Variants of a minibinder against an Alistipes lipocalin-like protein

The starting design is a 93-residue helical minibinder that lays its second and fourth helices across the strands and neighbouring loops of its target, a lipocalin-like domain-containing protein from Alistipes.

Target sequence: MKTLPIRLRLLLGAAVLLTGCFEKSGTYGPDPGEAILALTAHGWETEHPDGPGTIKETWTFRPIGNGRTELLRTHGDGSEERSETFFLWEYVGPNYNVLYIAAENLRSCYWAVEELTHGTLTVRKSFIDPDLVTSGDYSERIRFSAVR

Starting design: GEEDRRRFKALLTPEFINQVKNAVRKLVDASDAGEEYTEQLGTAQRYRAELQRRIAEAAPLAGSLELLDDLREARHLSRFVSHIVDVKAAELQ

In silico complex, binder last:
Amino acid sequence: MKTLPIRLRLLLGAAVLLTGCFEKSGTYGPDPGEAILALTAHGWETEHPDGPGTIKETWTFRPIGNGRTELLRTHGDGSEERSETFFLWEYVGPNYNVLYIAAENLRSCYWAVEELTHGTLTVRKSFIDPDLVTSGDYSERIRFSAVR
Amino acid sequence: GEEDRRRFKALLTPEFINQVKNAVRKLVDASDAGEEYTEQLGTAQRYRAELQRRIAEAAPLAGSLELLDDLREARHLSRFVSHIVDVKAAELQ
Repeated sequence: MKTLPIRLRLLLGAAVLLTGCFEKSGTYGPDPGEAILALTAHGWETEHPDGPGTIKETWTFRPIGNGRTELLRTHGDGSEERSETFFLWEYVGPNYNVLYIAAENLRSCYWAVEELTHGTLTVRKSFIDPDLVTSGDYSERIRFSAVR
Repeated sequence: GEEDRRRFKALLTPEFINQVKNAVRKLVDASDAGEEYTEQLGTAQRYRAELQRRIAEAAPLAGSLELLDDLREARHLSRFVSHIVDVKAAELQ
């Protein structure tokens, strides 16, 4: 049951609206134009362990809806391997806080954007349809730092 | 049933999906390099048309959550490809 019936989605929307009576205290996504400009203004870098070595990821988003991921893998013996992956992206949903990422040779996924500033992009990843996503279905937080 | 699943997977293979992504990458690469990209645009347009045709054929065969997920992915890709192809076609005008 990947697609919720319309009545169920309306009920979930109504529940959000009722909770959203506290919108003044809630968190909103950025303005659409500001979200796109902030995302595309910088490359975004993170580094994490990969077995005995590390992987450094640099993601560059282009305004037209494409981008590149550069991976620098450093192995346990200190040798390095570089690769580049092409991807397509777009914001999905009404709040400009979920990215759909379709990279070459990878299953498409969604990034829930929790923070996007001049210097920091913080996301959680999910492979699950955004209409069905719950807080327990996301990855741990991934923090990127802005690069040139 | 099982036959529908098999036919679905024959239409929307990972290989075909990646070929579509590759065609778009080649178009964008040529355009970014300032190279003539009319050929790459034509290839991407043909893959867009074939993807749309395969989606239409696969849609009635999607009888499980797995297949509905795969269909949604193909539809998202179709929208991305159409956008980029349309932008690059307009730039040639």

Binder helix 2 covers the target's Phe86 and forms salt bridges with its Arg62, Arg68 and Glu104. Helix 4 runs from the target's Asp129, past Tyr100 and Leu88, to Ile64. All structures and binding outcomes here are computer predictions from a model's assessment of the interface, not measurements. Every mutation is in the binder.

1. Leu77, in helix 4, only grazes the target's Leu88. What does Leu77Met do? Prediction: Binding is expected to stay about the same, and the starting design is retained. Methionine rests more fully against Leu88, and binder Glu73 gains contact with target Tyr110, but exchanging one hydrophobic side chain for another seems to add little.

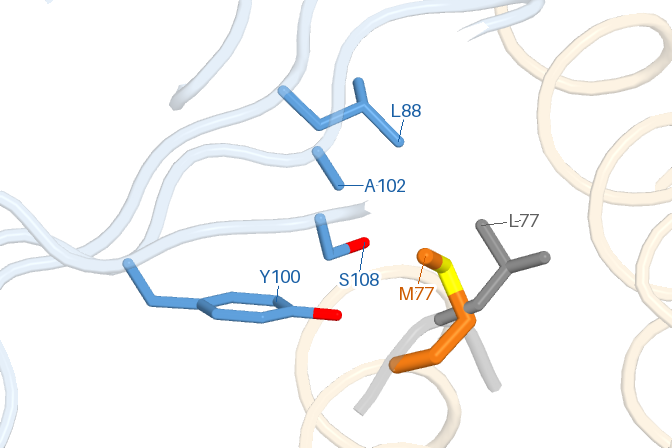
Leu77Met, with the old side chain in gray, the new one in orange and target Leu88, Tyr100, Ala102 and Ser108 in blue. These views use one predicted model apiece and draw its polar contacts as dashes; the discussion ignores those that don't recur across predictions.

2. His76, in helix 4, lies against the target's Tyr100. How does His76Trp fare? Prediction: This design is predicted to bind more weakly, so histidine stays. Tryptophan reaches target Leu88, Glu90 and Ala102 as well as Tyr100. The wider contact does not explain the loss, though a bulky ring beside charged Glu90 may be costly.

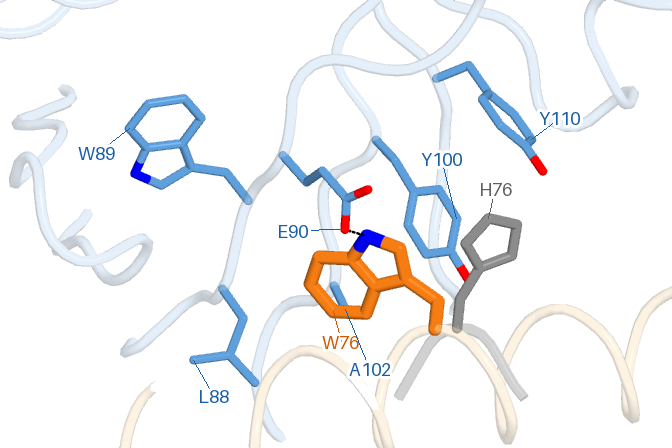
His76Trp among target Leu88, Glu90, Tyr100 and Ala102.

3. Arg79, in helix 4, forms a salt bridge with the target's Glu90. What follows from Arg79Lys? Prediction: Modelled affinity is essentially unchanged, and arginine is kept. Lysine makes the same bridge, suggesting that either positive side chain serves here.

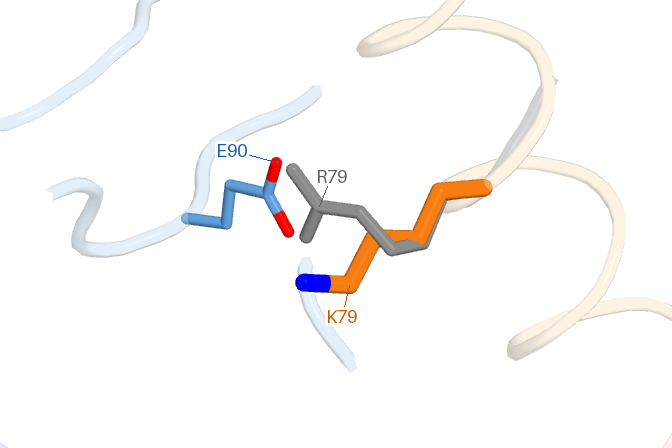
Arg79Lys beside target Glu90, with the old binder overlaid on the new pose.

4. Ile84, in helix 4, lightly brushes the target's Ile64 and Leu88. What is the effect of Ile84Tyr? Prediction: Predicted affinity is much higher, and this becomes the best design so far. Tyrosine settles against Ile64 and the binder shifts. Its His76 gains contact with target Leu88 and Trp89, while its Arg72 trades packing against target Asp129 for Tyr110. The larger ring may help both by covering a hydrophobic side chain and by reseating the helix.

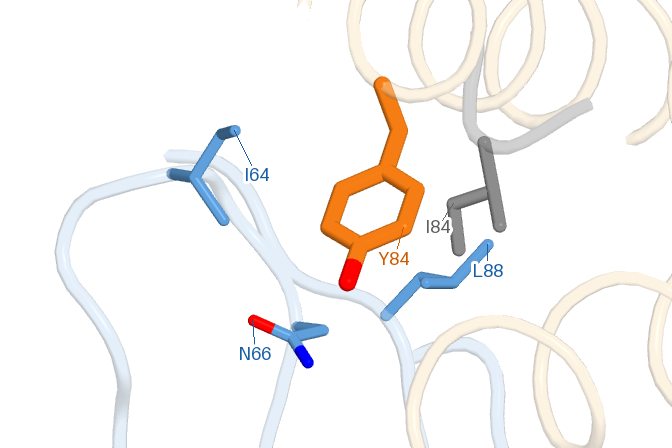
Ile84Tyr with target Ile64, Asn66 and Leu88.

5. Glu73, in helix 4, hydrogen-bonds to the target's Ser108. With Tyr84 in place, what does Glu73Ala do? Prediction: The design is predicted to bind more weakly, and glutamate stays. Alanine bonds to target Tyr100 through its backbone, but its methyl group cannot replace the bond to Ser108. The pose moves, and although binder Lys21 and Val24 gain contacts, Arg72 loses its hold on target Tyr110. The lost polar links probably outweigh the gains.

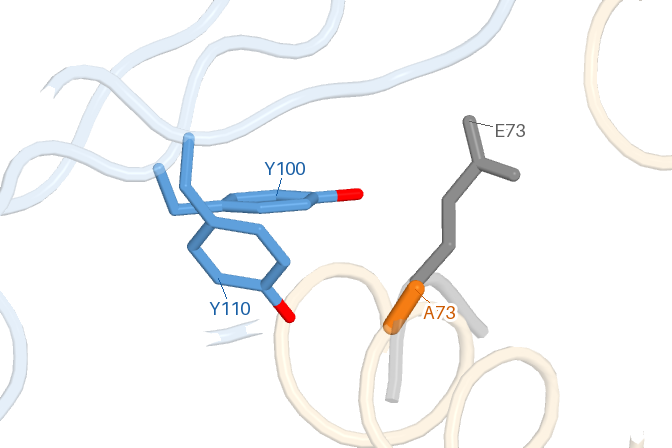
Glu73Ala near target Tyr100 and Tyr110, with the old binder overlaid on the new pose.

6. Asp29, in helix 2, pairs with the target's Arg68. How does Asp29Gln compare with the best design so far? Prediction: Computed affinity is about level, and the mutation is not carried forward. Neutral glutamine loses the salt bridge and finds no lasting partner, so this charge pair appears dispensable.

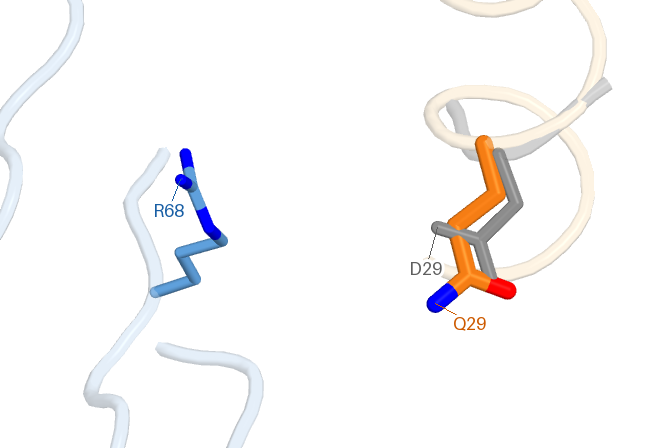
Asp29Gln and target Arg68.

7. Asp32, a turn further along helix 2, pairs with the target's Arg62. What happens with Asp32Leu? Prediction: Predicted affinity is far lower, so aspartate remains. Leucine makes no stable contact with the target. Replacing a negative charge with a hydrocarbon probably leaves Arg62 without a partner, and this bridge seems to matter much more than its neighbour.

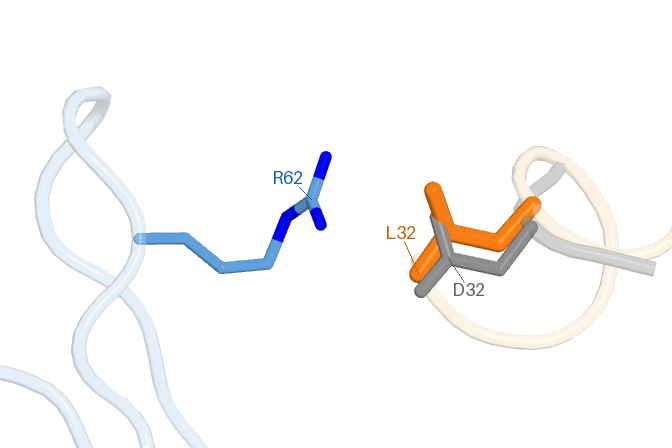
Asp32Leu and target Arg62.

8. In the best design so far, Phe80 of helix 4 touches the target's Ile64, Gly65, Asn66 and Leu88. What does Phe80Thr bring? Prediction: The design is predicted to bind about as tightly, and Phe80 stays. Threonine keeps contact with Leu88 and hydrogen-bonds to target Glu90. Binder Lys21 and Val24 gain contacts while Arg72 and His76 lose some, so the changes may cancel.

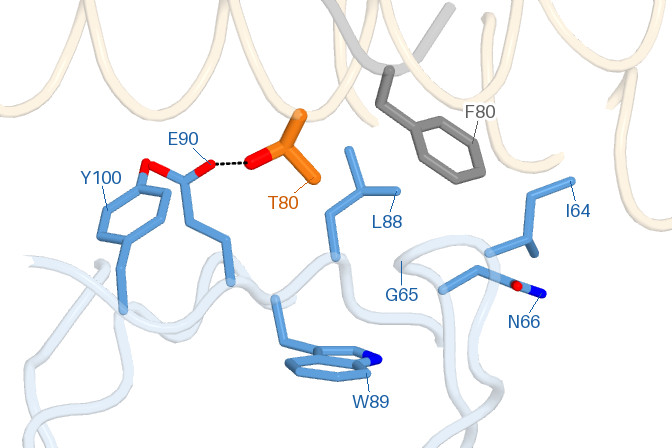
Phe80Thr with target Ile64, Gly65, Asn66, Leu88 and Glu90.

9. Binder Glu73 still holds its hydrogen bond to the target's Ser108. How does Glu73Tyr fare? Prediction: This design is predicted to bind much more weakly and is set aside. The ring lies against target Tyr100, Ala102 and Ser108, and the backbone bonds to Tyr100. As with alanine, however, the Ser108 bond disappears and binder Arg72 parts from target Tyr110. Binder Asn22 also loses a bond to target Glu104. Extra packing apparently cannot repay these losses.

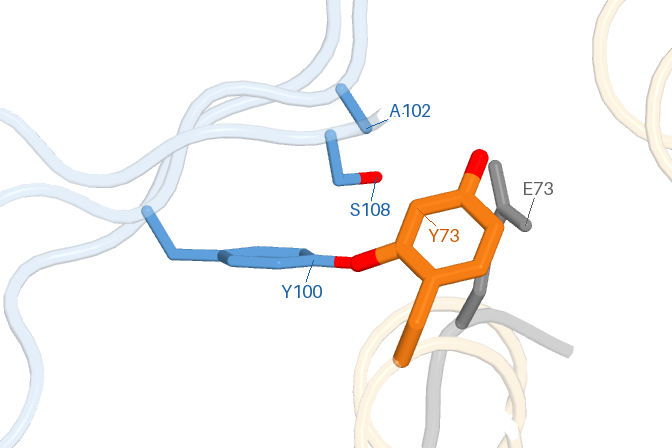
Glu73Tyr beside target Tyr100, Ala102 and Ser108.

10. The ring of binder Phe80 spans the target's Ile64, Gly65, Asn66 and Leu88. What is the effect of Phe80Ile? Prediction: The design is predicted to bind more tightly, and Ile80 joins Tyr84 in the best design so far. Isoleucine sits against target Leu88, Trp89, Glu90 and Tyr100. Binder Lys21 gains hydrogen bonds to target Ser108 and the Leu106 backbone, and binder Val24 reaches Leu88. Meanwhile, binder Arg72 lets go of Tyr110 and Glu73 loses its Ser108 bond. A compact, branched side chain seems to suit this patch, with isoleucine offering more hydrophobic surface than threonine.

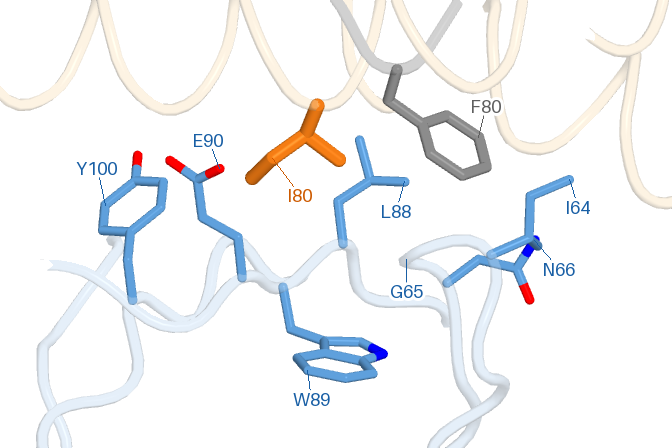
Phe80Ile with target Ile64, Asn66, Leu88, Trp89, Glu90 and Tyr100.

11. With Ile80 present, binder Glu73 rests against the target's Tyr100 and Tyr110. What does Glu73Ala do in this setting? Prediction: Predicted affinity hardly moves, and glutamate is retained. Alanine again bonds to Tyr100 through its backbone, and binder Asn18 adds contact with target Asn105. The likely difference from design 5 is that glutamate no longer has a Ser108 bond to lose.

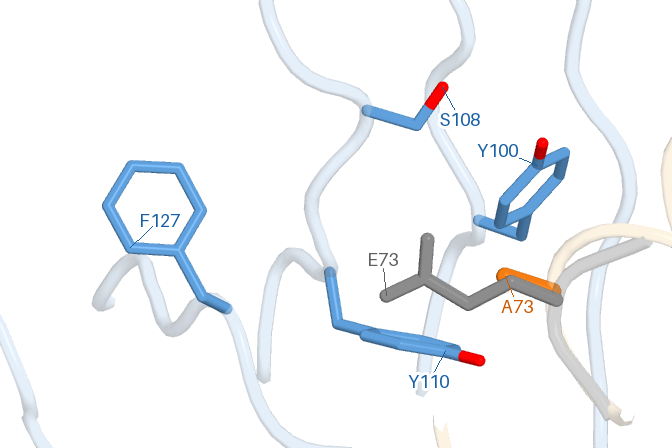
Glu73Ala with target Tyr100, Ser108, Tyr110 and Phe127.

12. Binder Tyr84 leans on the target's Ile64. What happens when Tyr84Ile restores the starting residue? Prediction: Binding is predicted to be about the same, and tyrosine stays. Isoleucine contacts target Ile64 and Gly65, although binder Val87 loses Ile64 and Lys21 loses its bond to target Ser108. Tyrosine's large advantage alongside Phe80 is absent alongside Ile80, perhaps because isoleucine at position 84 can now sit properly against the target.

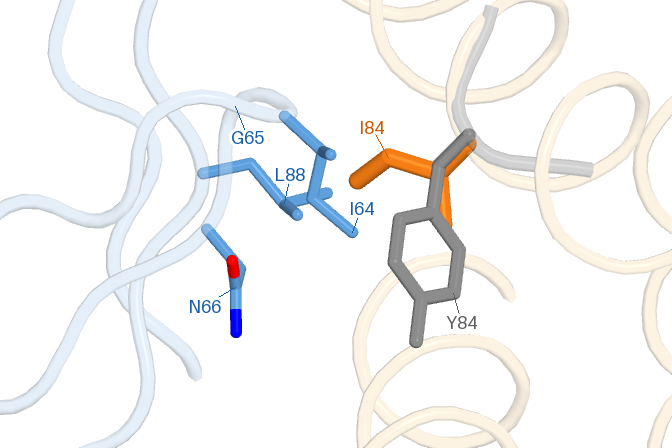
Tyr84Ile near target Ile64, Gly65, Asn66 and Leu88, with the old binder overlaid on the new pose.

13. Binder Ile80 nestles against the target's Leu88, Trp89, Glu90 and Tyr100. How does Ile80Gln compare? Prediction: Predicted affinity is lower, so isoleucine is kept. Glutamine still touches Leu88, Trp89 and Glu90, and it hydrogen-bonds to the Tyr100 backbone. That bond probably fails to offset the cost of drawing a polar amide out of water into a largely hydrophobic patch.

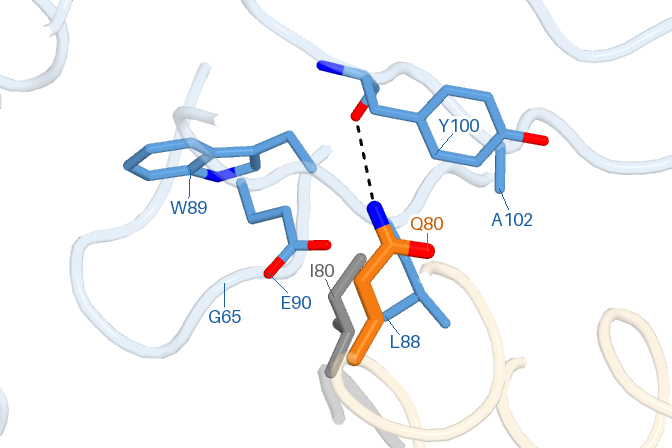
Ile80Gln among target Leu88, Trp89, Glu90 and Tyr100.

14. Asn18, in helix 2, hydrogen-bonds to both the backbone and the side chain of Asn105 in a target loop. What follows from Asn18Arg? Prediction: The design is predicted to bind more weakly, and asparagine remains. Arginine only skims Asn105, and binder Lys21 loses contact with target Glu104. The short amide seems to match this loop in a way that the long, charged side chain cannot.

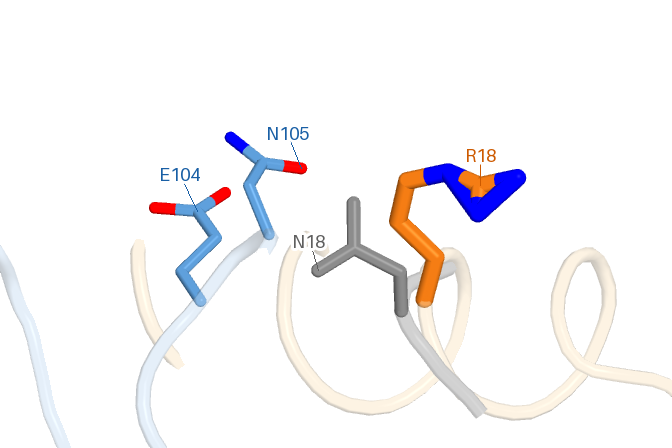
Asn18Arg beside target Glu104 and Asn105.

15. Asp69, in helix 4, makes only glancing contact with the target's Ile128, Asp129 and Leu132. What does Asp69Gly do? Prediction: Expected affinity is much the same, and the best design so far stands. Glycine keeps just a faint contact with Leu132, suggesting that the side chain contributes little at this edge of the interface.

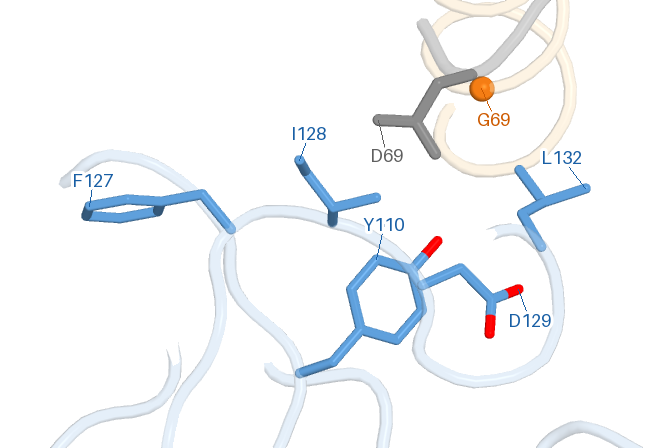
Asp69Gly near target Ile128, Asp129 and Leu132.

16. The ring of binder Tyr84 covers the target's Ile64. How does Tyr84Trp fare? Prediction: Predicted affinity is lower, and tyrosine is retained. Tryptophan touches target Asn66 and Leu88 as well as Ile64, but binder Val28, Ile80 and Val87 lose their contacts with target Asn66, Trp89 and Ile64, respectively. The double ring probably crowds its neighbours in a space that accommodates tyrosine or isoleucine.

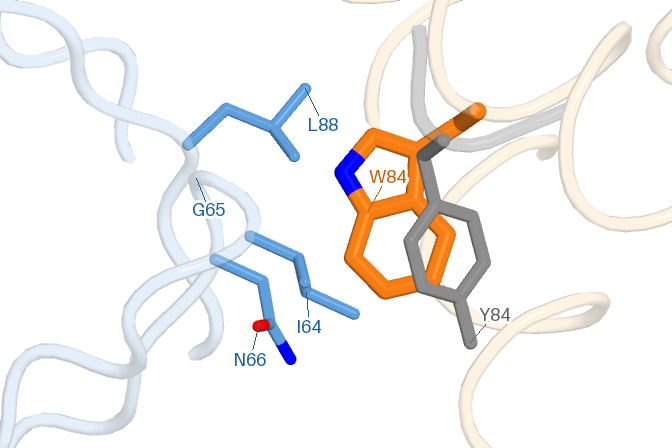
Tyr84Trp with target Ile64, Gly65, Asn66 and Leu88.

17. Val28, in helix 2, sits against the target's Asn66 and Phe86. What is the effect of Val28Ile? Prediction: This design is predicted to bind far more weakly, so valine stays. Isoleucine touches the same residues, and the contacts do not account for the drop. One possibility is that the site has no room for an extra carbon.

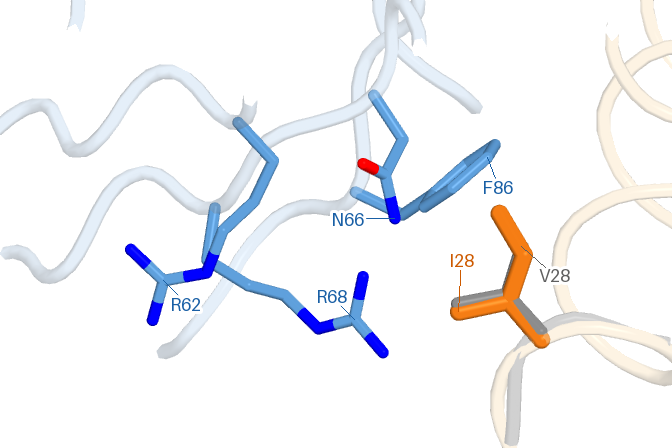
Val28Ile among target Arg62, Asn66, Arg68 and Phe86.

The best design overall is design 10, which carries Phe80Ile and Ile84Tyr and is predicted to bind much more tightly than the starting design.

Final design: GEEDRRRFKALLTPEFINQVKNAVRKLVDASDAGEEYTEQLGTAQRYRAELQRRIAEAAPLAGSLELLDDLREARHLSRIVSHYVDVKAAELQ

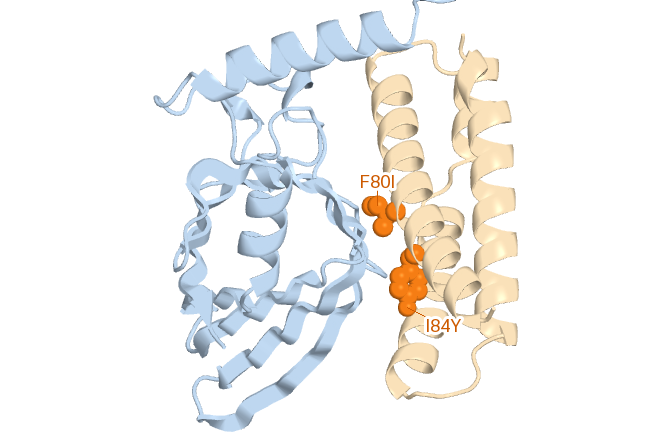
The final complex, with the target in pale blue, the binder in pale orange and the side chains changed by Phe80Ile and Ile84Tyr as orange spheres.

Against this target, the predictions favor closely fitted hydrophobic contacts flanked by specific polar ones. On binder helix 4, position 80 does best with isoleucine, which meets target Leu88, Trp89, Glu90 and Tyr100. Position 84 covers target Ile64 with tyrosine, or about equally well with isoleucine once Ile80 is present. Histidine is preferred to tryptophan at 76. Glu73 matters alongside Phe80, where it bonds to target Ser108, but can give way to alanine alongside Ile80.

On helix 2, the predictions favor a short amide at 18 for target Asn105, valine at 28 against target Asn66 and Phe86, and a negative charge at 32 for target Arg62. Binder Lys21, Asn22, Val24 and Arg25 also line the modelled interface, though no design varies them. Positions 29, 69, 77 and 79 tolerate the substitutions tried.

The changes to avoid are removing the polar partners at 18 and 32, putting glutamine at 80, and adding bulk with isoleucine at 28, tyrosine at 73 or tryptophan at 76 or 84. A side chain that touches more of this target does not necessarily raise predicted affinity, and a mutation's value can depend on the residues around it.